# Editing a minibinder against a deazaflavin-dependent oxidoreductase

The starting design was a 94-residue helical minibinder that laid its first and third helices against a bacterial deazaflavin-dependent oxidoreductase of the nitroreductase family.

Target sequence: MPEGSPGDQFLYLTTTGRKTGRPREIEIWFVASGGRYYVLAEHFHAAQWVKNLVRNPRVRVRVGGRTFGASARPLDPARDADAWQTAQRLAREKYGWGDGLPVELILDEASSGGGP

Starting binder sequence: NEEDEEEEKEDKKERISMAMKMMESIAKRASEAIAKYGSEELIEFLKRFEEFAKEVLELLAMGVEAVNPSEVQRELMEFKEELDRLIREEEAKQ

Predicted starting complex, target first:
Amino acid sequence: MPEGSPGDQFLYLTTTGRKTGRPREIEIWFVASGGRYYVLAEHFHAAQWVKNLVRNPRVRVRVGGRTFGASARPLDPARDADAWQTAQRLAREKYGWGDGLPVELILDEASSGGGP
Amino acid sequence: NEEDEEEEKEDKKERISMAMKMMESIAKRASEAIAKYGSEELIEFLKRFEEFAKEVLELLAMGVEAVNPSEVQRELMEFKEELDRLIREEEAKQ
């Protein structure tokens, strides 16, 4: 992710609706660190998209014009303290706010549309 | 269907709430920079930003459906980047 660049402002996260089974895409702010992406939920586990990915952590991520399969995991503030602090700091630097629940996105290797 | 629409509405409310927090952050940072540097460019920035914020709040008063959070968030990032540039320019005058 280009530092100081306004390049990619948004990541598009597709979760599986936990009640309907349908794909649900949201446009959301993101940061990148350590080869992983983080999106932050202001409402923590109350966010609908967070509930969806807790139920089914297989998600799709579109960023930089490319689409990836990915795994999503909400960070734990004790167990994942370093990643949590880093994601929140980067979000504060990039967007002026970082006091949300970081959700870690680990992208599959670049293999578009490959199915299971 | 009704459940997908409900989730979309709740996610939109969260995005609007996050945008409001970013607006607050930009205003606070600009005010602090004005207090520190006294720059006319920063004063003019804050004036323009407050006009934008008022427009967003007027749209919100009409209802959540009147606000496009993606457009608001894009504009906020442009304002934030401009504020960052102005502050860096003031720091370079040290």

Helix 1 paired its acidic residues with target R18, R22 and R24, hydrogen-bonded to the target loop at E42 and H43, and rested two methionines among target W29, Y95 and W97. Helix 3 covered target Q9, F10, E27 and K94. All structures and binding effects here are model predictions, and experiments might show otherwise.

## Round 1

The pair E3→T + M77→N was expected to hurt binding and was dropped. In helix 1, T3 kept the contact with target K19 and added target T20. In helix 3, M77 had packed against target Q9, K94 and Y95, which the shorter, polar asparagine only grazed. Lost packing was the likelier cause, though the edits were not separated.

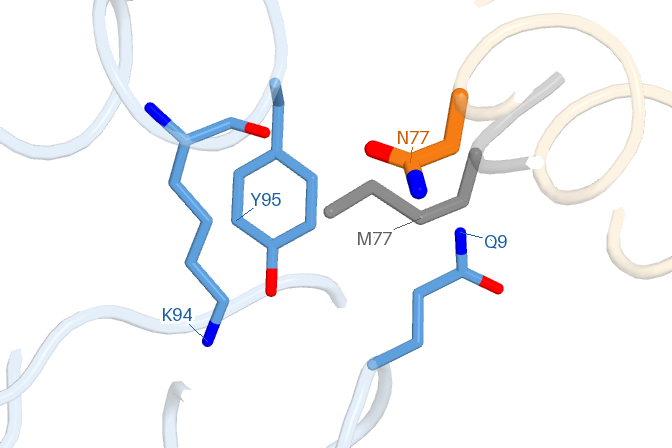
M77→N beside target Q9, K94 and Y95, with the old side chain gray, the new one orange and target residues blue. Throughout, dashed lines are the polar contacts of just the one model drawn; the text counts only contacts that most of the models share.

## Round 2

With N1→S + E81→Q, predicted binding was about the same, and neither edit was kept. At the binder's N terminus, serine turned a glancing contact with target R22 into a hydrogen bond, while Q81 in helix 3 just reached target Q9. A hydrogen bond at a flexible chain end may be worth little.

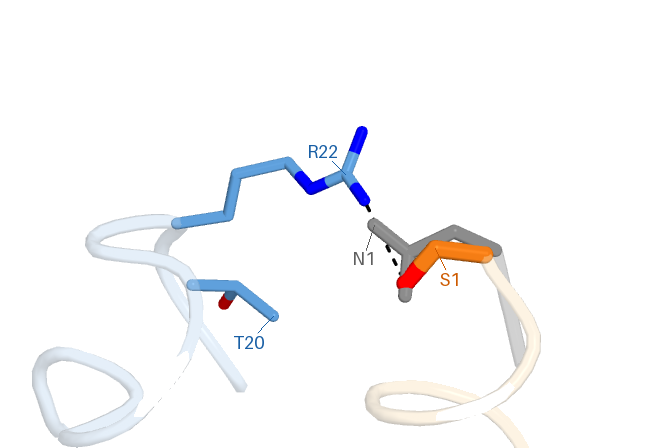
N1→S near target T20 and R22.

## Round 3

E81→L was computed to be favorable and entered the working design. Neither side chain held a lasting target contact, and elsewhere binder D4 lost its bonds to target R24, so the contacts did not explain the gain. Leucine may have stabilized helix 3, since it readily adopts a helical backbone.

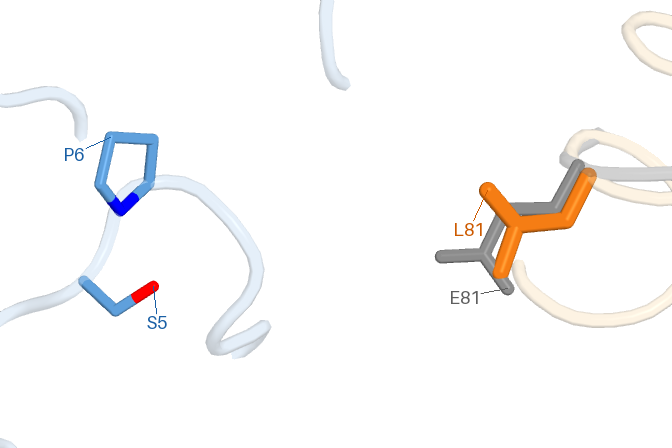
E81→L with target S5 and P6.

## Round 4

D4→E + E8→I was expected to make little difference and was set aside. Both helix 1 positions lay at the rim of the interface. Position 4 gave up faint contacts with target T20, R22 and R24, and isoleucine at 8 merely brushed target R24, as glutamate had.

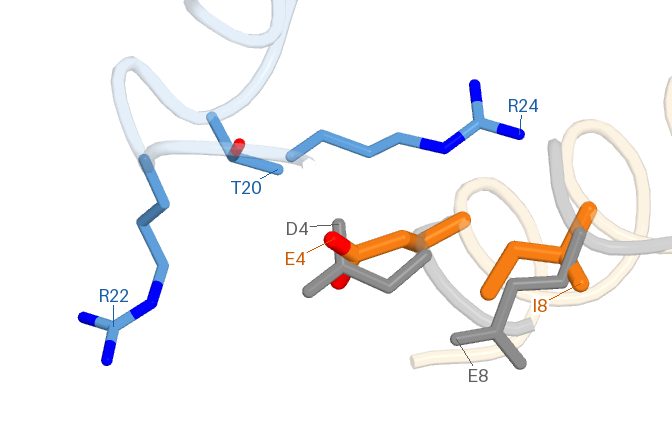
D4→E + E8→I near target T20, R22 and R24.

## Round 5

The variant D4→N + E14→P was expected to be a far weaker binder and was discarded. It could not be placed reliably on the target. Binder D4 had been peripheral, but E14 had hydrogen-bonded to target W49 and the backbone of target E42 and H43. Proline cannot make those bonds and tends to break helices, making it the likelier cause.

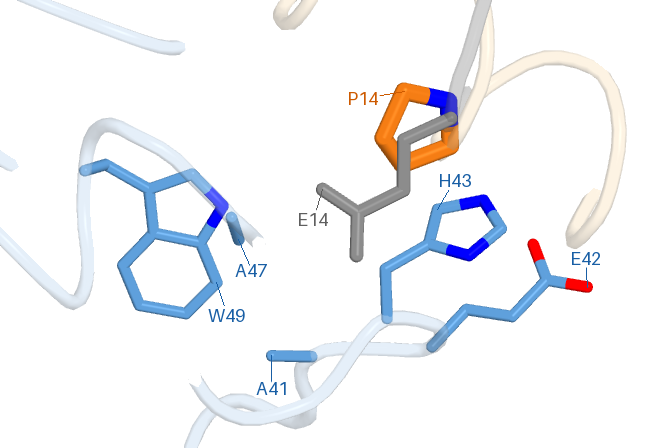
E14→P with target E42, H43 and W49.

## Round 6

E7→P + M22→Q was computed to be strongly unfavorable and was rejected. No dependable binding arrangement emerged. Binder E7 had formed salt bridges with target R18 and R24, while M22 had lain against target W29 and Y95. Lost charge pairing, a proline in helix 1 or a polar amide beside aromatic rings could each have contributed.

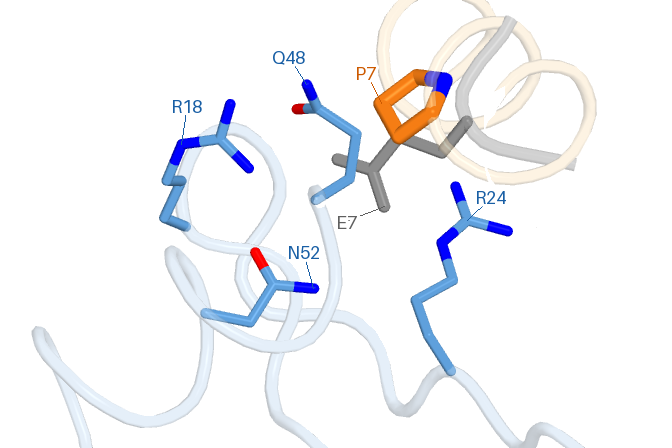
E7→P with target R18, R24, Q48 and N52.

## Round 7

Together, S70→N + Q73→N were expected to help, and both joined the working design. In helix 3, position 70 traded a hydrogen bond to target E27 for packing against it, and the shorter N73 kept target F10 but stopped packing against target W29. Binder D11 also gained a hydrogen bond to the backbone of target Q48, suggesting a subtle reseating. Neither edit could be credited alone from this round.

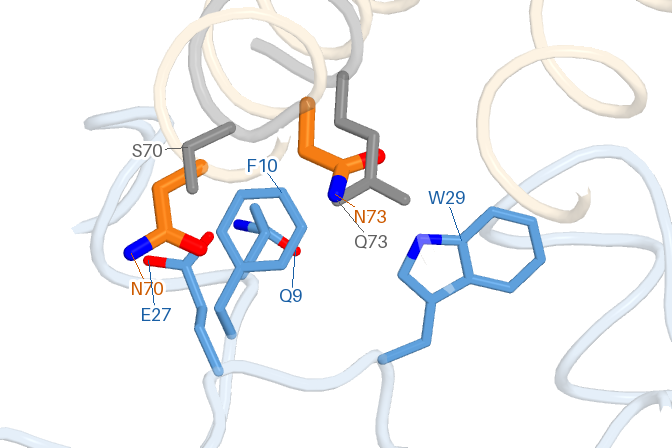
S70→N + Q73→N beside target Q9, F10, E27 and W29.

## Round 8

R74→M + K80→D was expected to hurt greatly and was not kept. Binder R74 had made a salt bridge with target E27 and a hydrogen bond to target Y12, and K80 had bonded to the backbone of target K94. The variant's position on the target was uncertain, plausibly because helix 3 had lost two long, positively charged hydrogen-bond donors.

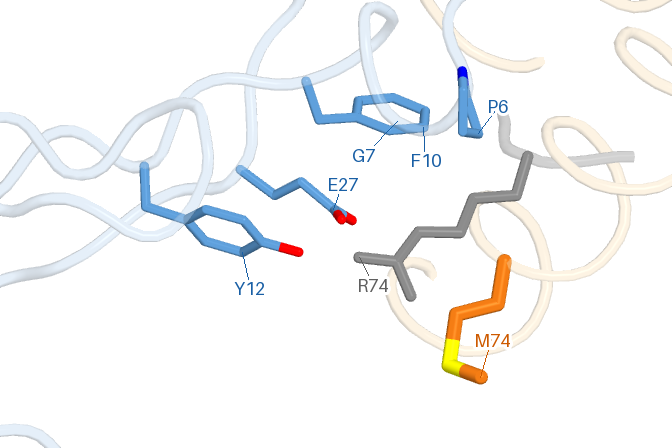
R74→M with target F10, Y12 and E27.

## Round 9

A much weaker binder was expected from E14→M + N70→F, so the working design stood. F70 still lay against target E27, but M14 settled on target I26 in place of the hydrogen bonds to target E42, H43 and W49. Methionine has no carboxylate to sustain that network, which probably mattered, although F70 may have shared the blame.

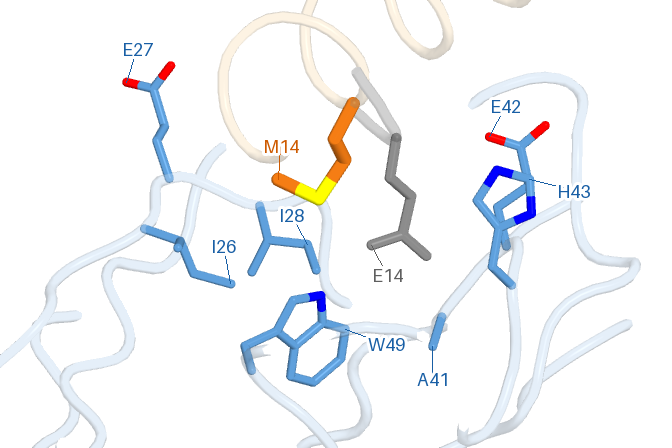
E14→M with target I26, E42, H43 and W49.

## Round 10

L83→V was computed to be roughly neutral and was left out. Neither residue at this helix 3 position engaged the target consistently, and the binder apparently tolerated the smaller side chain.

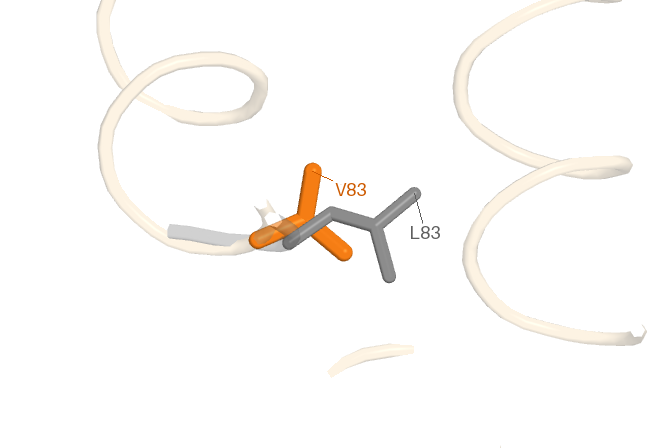
L83→V, with no target residue near enough to draw.

## Round 11

On its own, M77→F was computed to be unfavorable, and methionine stayed. M77 had packed against target P6, Q9, F10 and Y95; phenylalanine exchanged target P6 for K94 and kept the rest. A flexible chain may have fitted this surface better than a rigid ring.

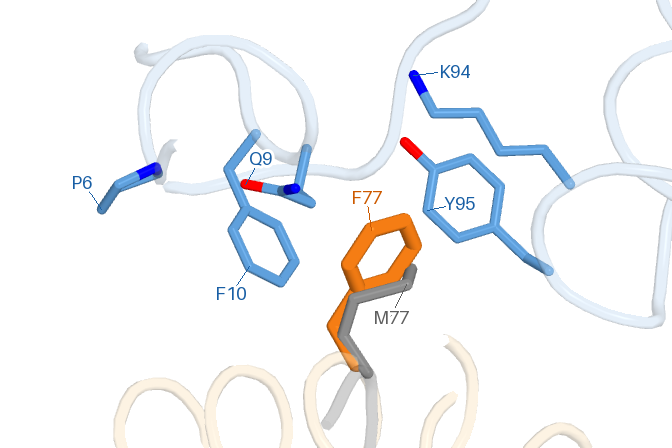
M77→F among target P6, Q9, F10, K94 and Y95.

## Round 12

The variant M22→F + L81→V was expected to be a stronger binder and became the working design. F22 met the same partners as methionine, target W29 and Y95, where an aromatic ring could plausibly pack more snugly. Position 81 lost only a fleeting contact with target G4. This round alone did not separate the two effects.

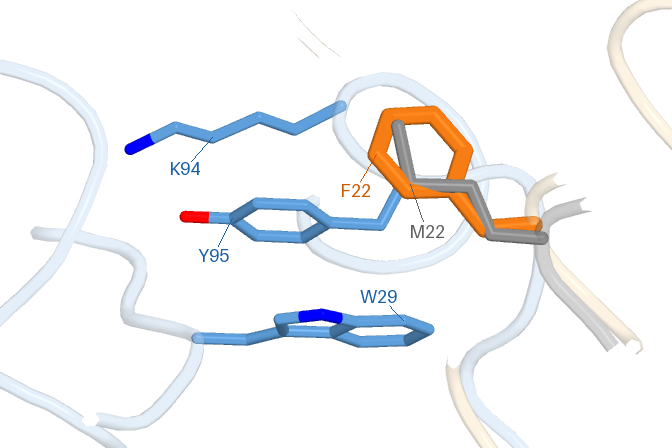
M22→F beside target W29, K94 and Y95.

## Round 13

E14→R was computed to be highly unfavorable and was rejected. Arginine left target E42, H43 and W49 to lie on target I26 and bond to the backbone of target E27. Binder N73 and R74 also lost hydrogen bonds. As a lone edit, it suggested that the site needed glutamate's hydrogen-bond acceptors, which a longer, positive donor could not replace.

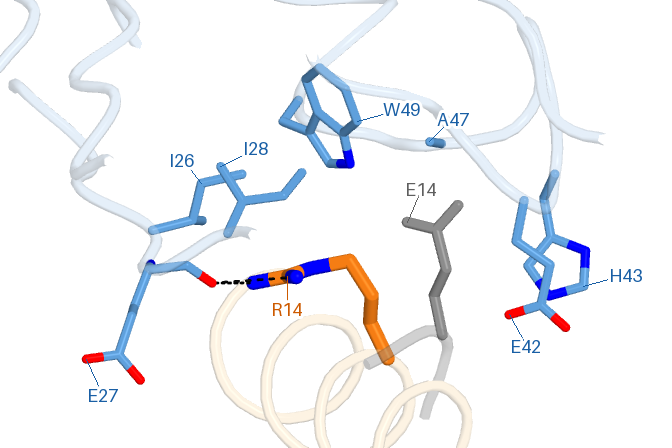
E14→R with target I26, E27, E42, H43 and W49.

## Round 14

The reversion N70→S was expected to hurt, so asparagine remained. In the working design, N70 both hydrogen-bonded to target E27 and packed against it, whereas the smaller serine kept only the bond. This suggested that N70 had contributed to the gain in round 7.

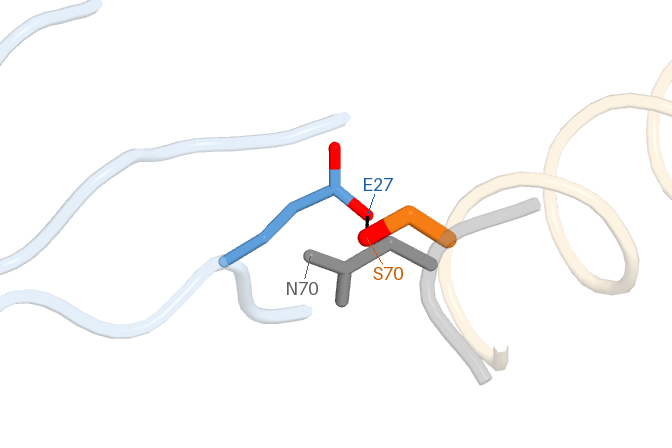
N70→S beside target E27.

## Round 15

Little change in binding was expected from L59→E + A66→K, and neither edit was adopted. Position 59 in helix 2 and position 66 in the following loop made no persistent target contact, before or after gaining a charge.

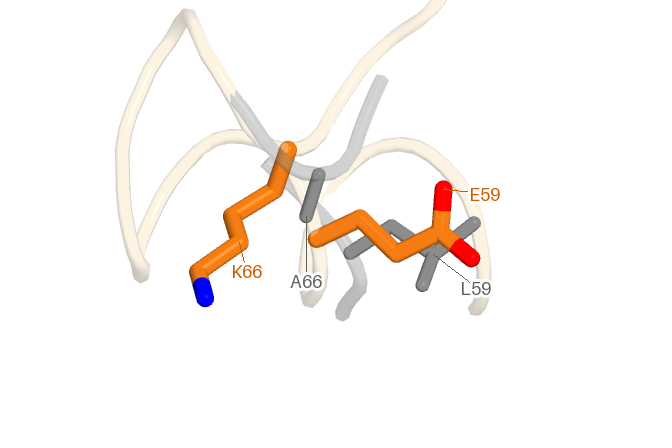
L59→E + A66→K, with no target residue close enough to show.

## Round 16

V81→L was computed to be about neutral, and valine stayed. Leucine only skimmed target E3, G4 and Q9. Since the two side chains seemed interchangeable here, the gain in round 12 most likely came from binder F22.

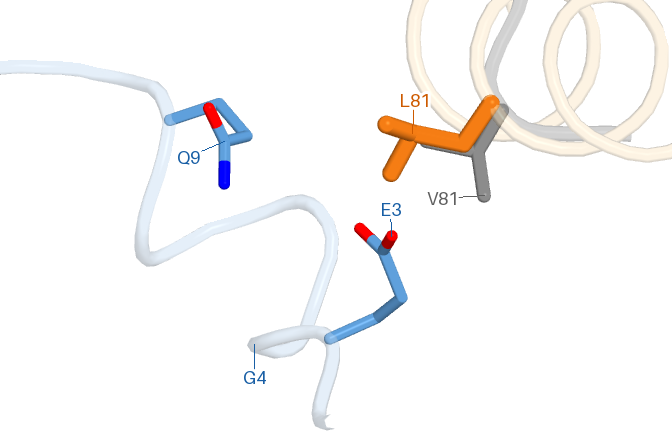
V81→L near target E3, G4 and Q9.

## Round 17

M77→F + D84→E was expected to hurt severely and was discarded. F77 kept target Q9 but lost methionine's packing against target F10 and Y95. Position 84, further along helix 3, had no stable target contact in either form, so its part in a larger drop than that of round 11 was unclear.

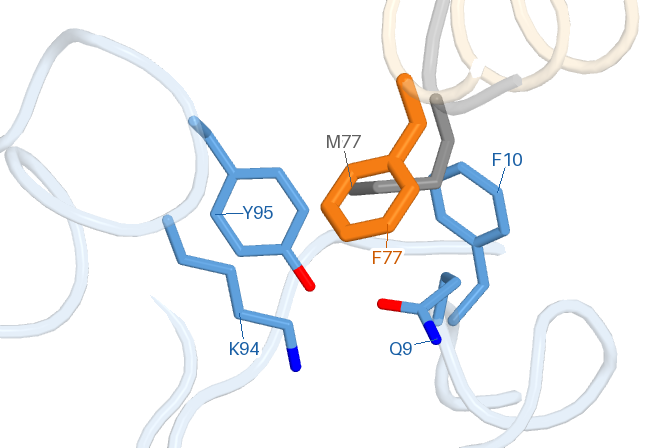
M77→F with target Q9, F10, K94 and Y95.

## Round 18

With M77→F + V81→L, a weaker binder was expected, and the working design was unchanged. F77 exchanged target F10 for K94, while L81 made no lasting contact. Because V81→L alone had been neutral and M77→F alone unfavorable, the ring was the probable cause.

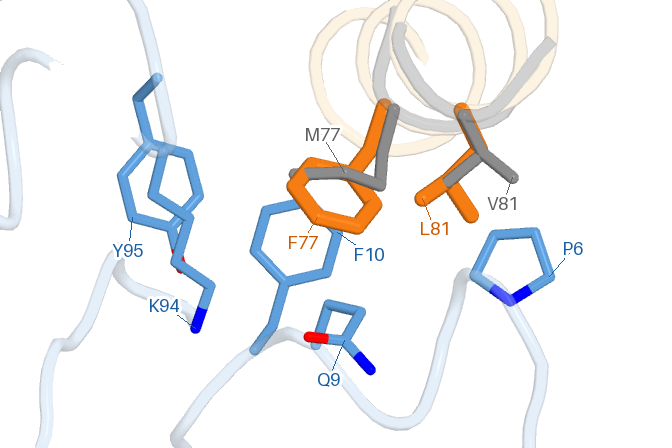
M77→F + V81→L with target P6, Q9, F10, K94 and Y95.

## The resulting design

The best design was the one from round 12, carrying M22→F + S70→N + Q73→N + E81→V. It was expected to be a far stronger binder than the start, and its interface was predicted with confidence.

Final binder sequence: NEEDEEEEKEDKKERISMAMKFMESIAKRASEAIAKYGSEELIEFLKRFEEFAKEVLELLAMGVEAVNPNEVNRELMEFKVELDRLIREEEAKQ

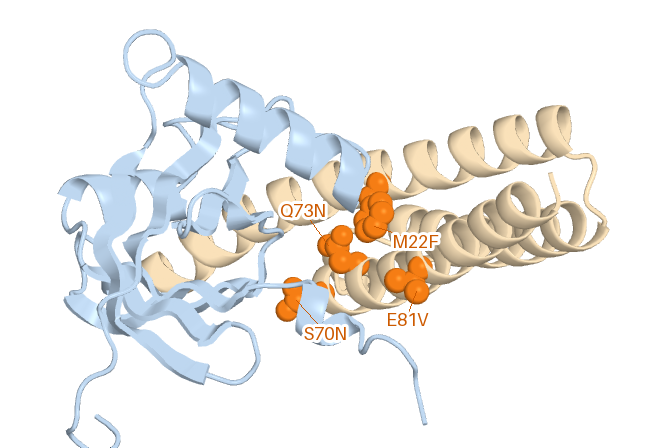
The whole final complex, with the target pale blue, the binder pale orange and side chains that differ from the start as orange spheres.

## What this target wants from a binder

On helix 1, the predictions favored glutamate at 14, hydrogen-bonded to target W49 and the backbone of target E42 and H43. They also favored phenylalanine at 22 against target W29 and Y95. Acidic binder residues at 4, 7 and 11 met the target's arginines, and binder M18 and K21 engaged target W97 and E42, though their individual worth was not isolated.

On helix 3, the predictions preferred asparagine to serine at 70, beside target E27, and flexible methionine at 77, against target Q9, F10 and Y95. Binder N73 hydrogen-bonded to target W29, and R74 linked target Y12 and E27, but both were edited only in pairs. At 81, leucine or valine was favored over glutamate despite little direct contact.

The changes to avoid, by these predictions, were replacing binder E14 and putting phenylalanine at 77. Paired edits also argued against proline in helix 1, asparagine at 77, and removing the positive charges at 74 and 80 together.